# Fitting a nanobody to an acidic, aromatic site on a CENP-V/GFA protein

This site sets exposed aromatic rings among acidic side chains, with arginines close by. A binder has to cover nonpolar surface while accommodating charges that are costly to remove from water. The target is a CENP-V/GFA domain-containing protein from Pseudomonadota, and the binder is a nanobody. All structures and binding outcomes here are computed, and none has been measured.

Target sequence: MSILQASCHCGAVRFEVEEPEWVMDCNCSRCRLYGGLWAYYAQRDVKFASKPDTSIYMWGDRMLEFHTCRTCGCATHSTEVGTEDAERIAVNARLIRGLHPKRTRVVQKNNGNDGVFWTHTESPVLPSHDE

Starting nanobody: QVQLQESGGGLVQPGGSLRLSCAASGFRIGFSLLGWVRQAPGEGREWVSAIHSIIDLIYYADSVKGRFTIARDNVKNTLYLLMDSLKSDDTAVYYCARGPPHKLTLTLDEVYWGQGTQVTVSS

Numbering runs sequentially along each chain, with no antibody scheme. Each mutant is made from, and compared with, the template, meaning the best design so far.

## Phe31 to Asn

Binder Phe31, in CDR1, rests against target Arg88. With Asn here, the mutant is expected to be a far weaker binder, and the template stays. No reliable pose emerges, but a small amide probably cannot replace the broad face that a ring offers an arginine.

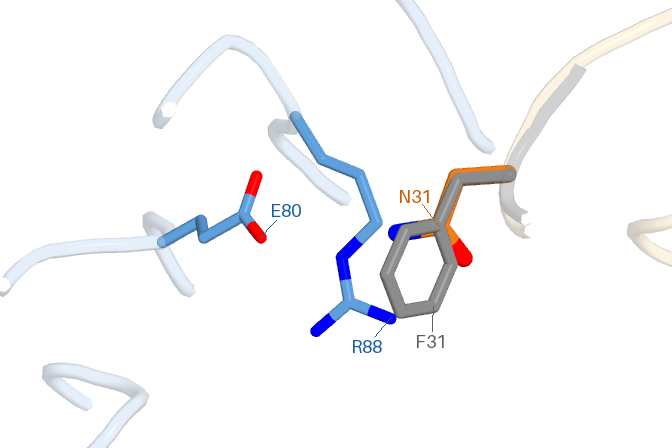
Phe31 to Asn, laid onto the earlier pose, with the old side chain gray, the new one orange and target Glu80 and Arg88 blue. Throughout, dashed lines are the polar contacts of just the one model drawn; the text follows the consensus of the predictions, so the two can differ.

## Pro101 to Val

In the binder's CDR3, Pro101 lies against target Tyr40 and Tyr41, and its backbone hydrogen-bonds to target Trp22. Val is predicted to improve binding and enters the template. It keeps the same partners, so the contacts offer no direct explanation. Releasing proline's ring constraint may let the loop settle more comfortably.

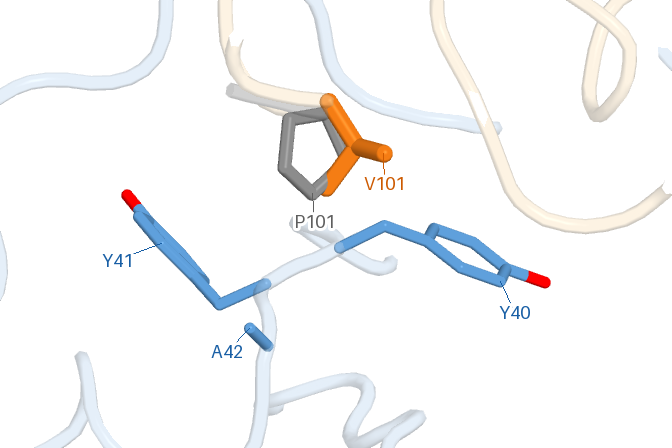
Pro101 to Val, with target Tyr40, Tyr41 and Ala42.

## Phe31 to Asn, with Val101 present

In this template, binder Phe31 touches target Tyr41 and Glu87 as well as Arg88. The Asn mutant ranks far worse and is dropped. Its placement is uncertain, though lost packing across this aromatic and charged patch is a plausible cause.

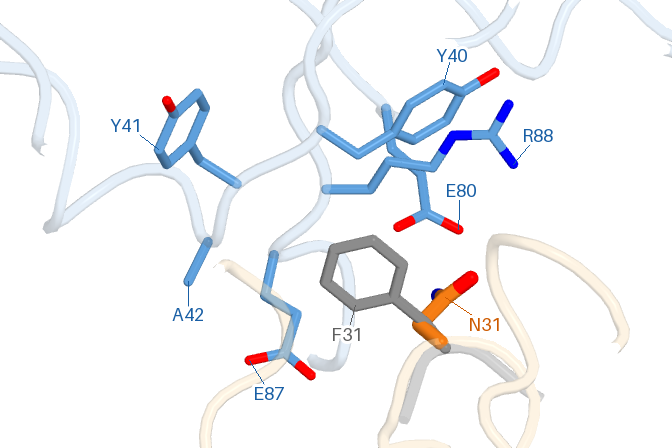
Phe31 to Asn on the earlier pose, with target residues including Tyr41, Glu87 and Arg88.

## Ile55 to Asp

Ile55, in the binder's CDR2, sits against target Trp22 and Val107. Asp is predicted to be severely damaging, so Ile stays. The mutant cannot be placed with confidence. A carboxylate here would presumably have to shed water beside nonpolar groups that offer nothing in return.

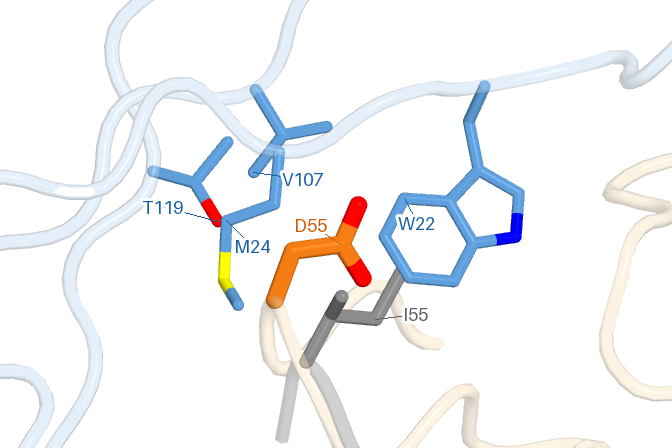
Ile55 to Asp, with target Trp22, Met24, Val107 and Thr119.

## Gly30 to Ser

Binder Gly30, in CDR1, has no lasting contact with the target. The Ser mutant ranks better and becomes the template. Ser finds no steady partner either, so any effect is probably indirect. It allows fewer backbone conformations than glycine and may steady the loop that carries Phe31.

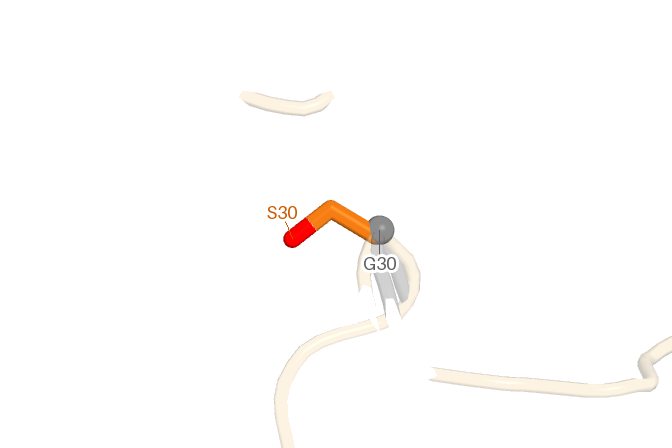
Gly30 to Ser, with the old binder laid onto the new pose and no target residue near enough to draw.

## Phe31 to Asn and Leu34 to Met

Both edits fall in the binder's CDR1, where Phe31 meets target Tyr41, Glu87 and Arg88, while Leu34 makes no consistent target contact. Together they are predicted to impair binding greatly, and neither is kept.

Asn31 now hydrogen-bonds to target Glu80 and Arg88 and still lies against Arg88, but the Tyr41 and Glu87 contacts are gone. Met34 has no steady target partner. The new hydrogen bonds apparently do not repay the loss of the ring, although Met's own effect is unknown.

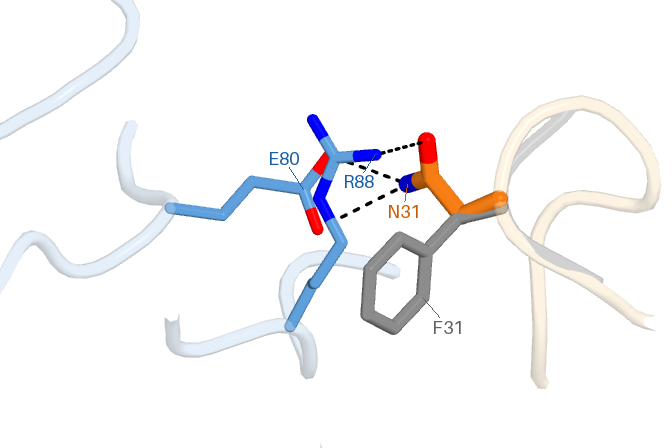
Phe31 to Asn, with the old binder laid onto the new pose beside target Glu80 and Arg88.

## Phe31 to Asn and Leu57 to Glu

Here Asn replaces the binder ring that meets target Tyr41, Glu87 and Arg88, and Glu replaces CDR2's Leu57, which touches target Leu126. This mutant ranks far worse and is discarded. It has no dependable pose. Asn31 alone could account for the drop, so we learn little about Glu57.

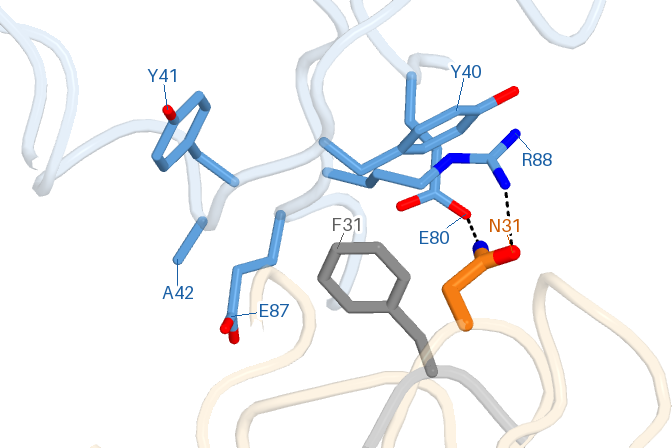
Phe31 to Asn, with target residues including Tyr41, Glu87 and Arg88.

## Asp56 to Ser and Tyr59 to Ser

In the binder's CDR2, Asp56 has no steady target partner and Tyr59 leans on target Leu126. The double mutant is expected to be a stronger binder, and both serines are carried forward.

Neither serine holds a target contact, and binder Thr105 loses its hydrogen bonds to target Glu21, so the contacts do not explain the gain. Removing a negative charge may help against an acidic target, but neither edit can be credited separately.

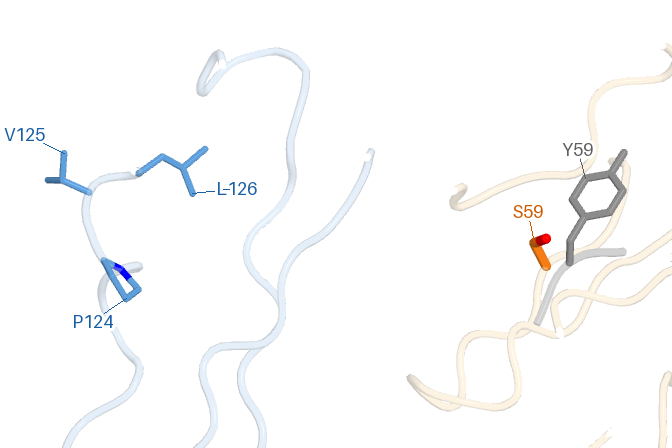
Tyr59 to Ser, with target Pro124, Val125 and Leu126.

## Ile55 to Leu

This edit moves a branch in binder Ile55, the side chain covering target Trp22 and Val107. Leu is predicted to impair binding and is not adopted. It touches both residues too, but binder Leu104 loses contact with target Arg105. Since the two isomers are similarly nonpolar, shape seems to matter here as well as hydrophobicity.

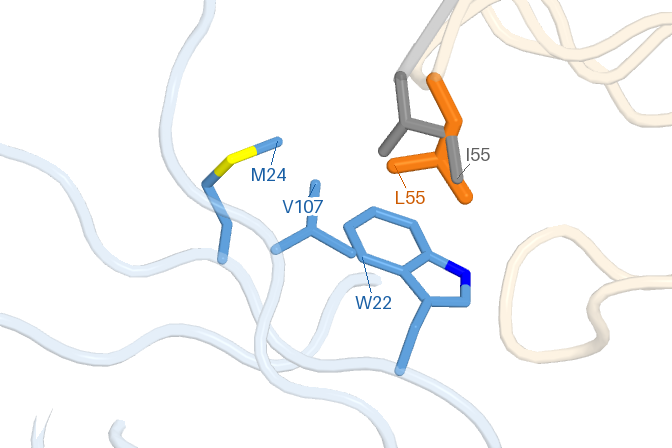
Ile55 to Leu, with target Trp22, Met24 and Val107.

## His102 to Tyr

Binder His102, in CDR3, nestles against target Glu18, Pro20 and Tyr41. It hydrogen-bonds to Glu18 and pairs backbone to backbone with target Glu21. Tyr is predicted to be tolerated, with no clear gain, so His stays.

The packing and backbone pairing survive, but the hydrogen bond to Glu18 does not. Binder Lys103 loses its salt bridge to Glu18 and gains a backbone hydrogen bond to target Trp22, while binder Glu110 no longer sits close to Glu18. These changes may cancel, with either ring supplying the packing.

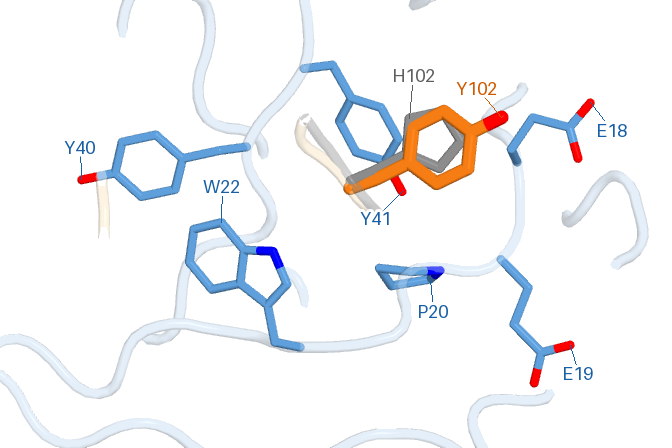
His102 to Tyr, with target residues including Glu18, Pro20 and Tyr41.

## Phe27 to Tyr

Phe27, in the binder's CDR1, only grazes target Glu87. Adding the hydroxyl gives a mutant that ranks worse, and Phe is retained. Tyr makes the same marginal contact, which leaves the cause unclear. Perhaps the hydroxyl disturbs the loop's own packing.

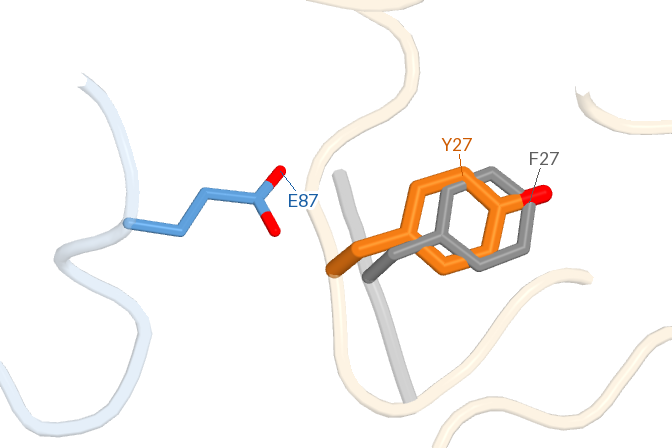
Phe27 to Tyr, with target Glu87.

## Glu110 to Asn

Binder Glu110, in CDR3, holds its negative charge near that of target Glu18. The Asn mutant ranks about the same, leaving the template unchanged. Asn just brushes Glu18, and binder Lys103 gains a backbone hydrogen bond to target Trp22. The apparent repulsion probably costs little, perhaps because water and the nearby lysine offset it.

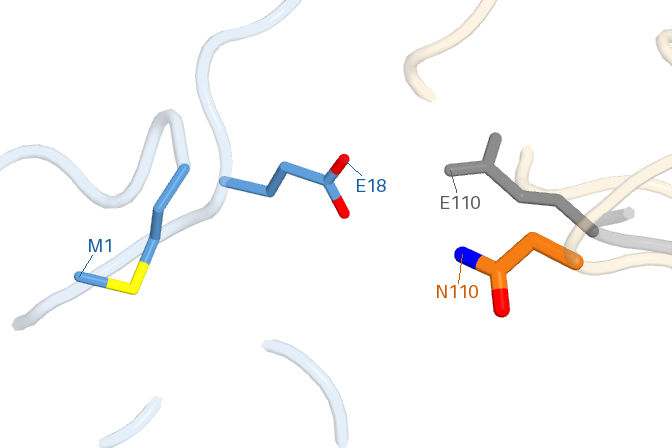
Glu110 to Asn, with target Met1 and Glu18.

## Lys103 to Tyr

From CDR3, binder Lys103 forms salt bridges with target Glu18 and Glu21 and lies along the latter. Tyr is predicted to be damaging and is left out.

The new residue contacts target Met1 and Glu21 and hydrogen-bonds to Glu18 and, through its backbone, Trp22. Meanwhile binder Phe31 loses target Tyr41. Neutral contacts seem a poor exchange for a positive charge between carboxylates.

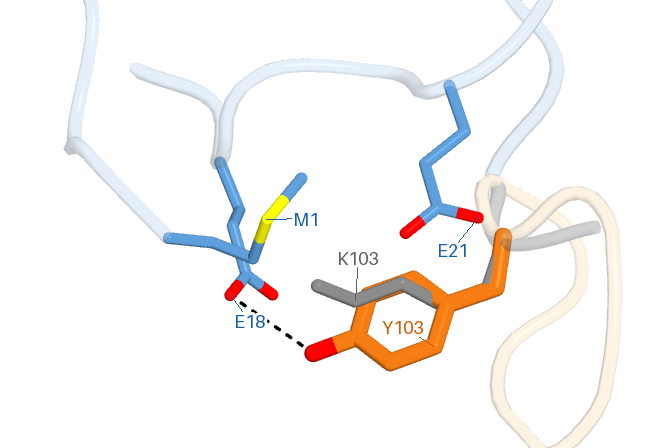
Lys103 to Tyr, with target Met1, Glu18 and Glu21.

## Arg28 to His

Binder Arg28, in CDR1, makes salt bridges to target Glu80 and Asp85 and rests on Asp85. With His, the design is expected to be a weaker binder, so Arg remains. Only a glancing contact with Asp85 survives. Shorter and mostly neutral, histidine probably lacks both the reach and the charge for these acids.

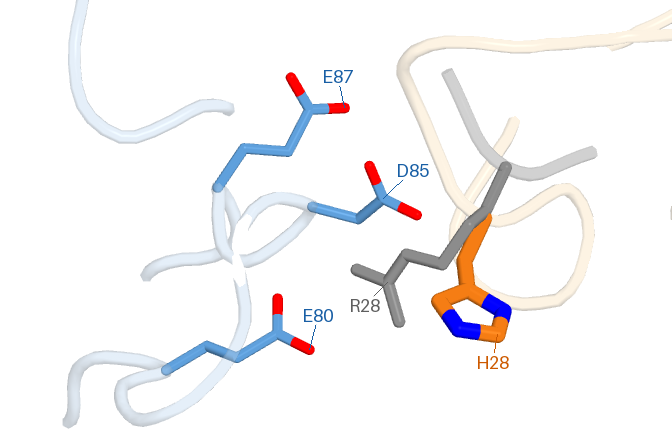
Arg28 to His, with target Glu80, Asp85 and Glu87.

## Phe31 to Asn and Ile55 to Tyr

These edits change binder Phe31, against target Tyr41, Glu87 and Arg88, and binder Ile55, against target Trp22 and Val107. The pair ranks far worse and is set aside. No trustworthy pose results. Losing Phe31 may be sufficient explanation, so whether Tyr fits at position 55 remains open.

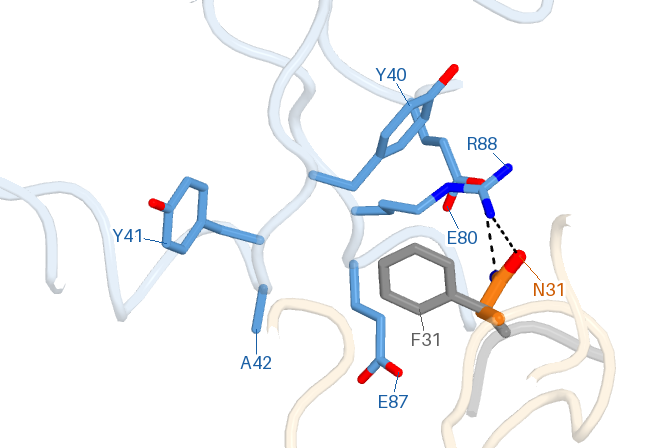
Phe31 to Asn, among target residues including Tyr41, Glu87 and Arg88.

## Lys103 to Asp

This edit reverses the charge of binder Lys103, which bridges target Glu18 and Glu21. It is predicted to impair binding severely, and the template keeps Lys. There is no convincing pose to inspect. Asp would replace attraction with repulsion, which could explain why the penalty exceeds that of neutral Tyr.

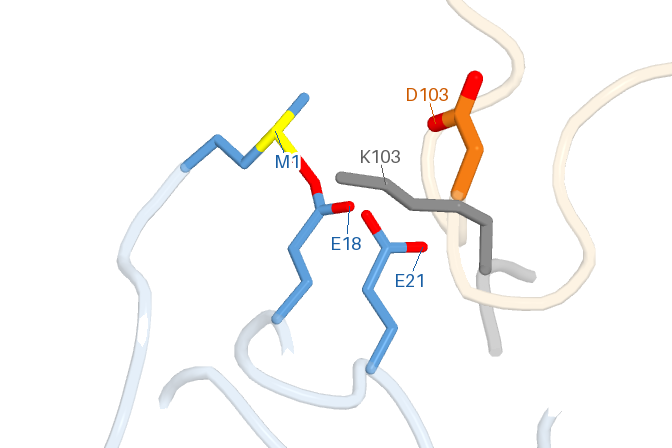
Lys103 to Asp on the earlier pose, with target Met1, Glu18 and Glu21.

## The resulting design

The best design carries Gly30 to Ser, Asp56 to Ser, Tyr59 to Ser and Pro101 to Val. It ranks far better than the starting nanobody, and its interface is predicted with moderate confidence.

Final sequence: QVQLQESGGGLVQPGGSLRLSCAASGFRISFSLLGWVRQAPGEGREWVSAIHSIISLISYADSVKGRFTIARDNVKNTLYLLMDSLKSDDTAVYYCARGPVHKLTLTLDEVYWGQGTQVTVSS

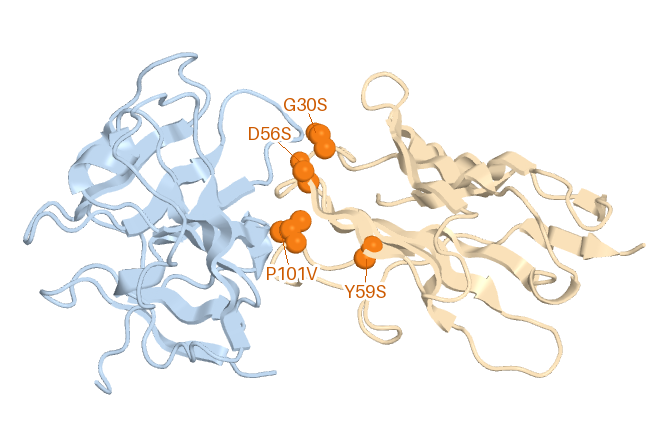
The whole final complex, with the target pale blue, the binder pale orange and side chains that differ from the start as orange spheres.

## What this target wants from a binder

The predictions favor long, positive side chains facing the acids: binder Arg28 at target Glu80 and Asp85, and binder Lys103 at target Glu18 and Glu21. They also favor well-fitted nonpolar ones, with binder Phe31 against target Tyr41, Glu87 and Arg88, and binder Ile55 against target Trp22 and Val107.

In the model, binder residues 101, 102 and 104 fasten CDR3 to target Glu21 and Trp22 through backbone hydrogen bonds. Val is preferred to Pro at 101, and either His or Tyr serves at 102. Binder His52, Ile54 and Leu104 also surround target Trp22, and binder Arg98 pairs with target Glu87, though no edit tests these positions.

The predictions argue against a small amide at binder position 31, an acid at 55 or 103, and losing the charge at 28 or 103. Even the conservative Leu55 and Tyr27 are disfavored. The favored edits add no new target partners at their own positions, which suggests keeping the main contacts and tuning the loops around them.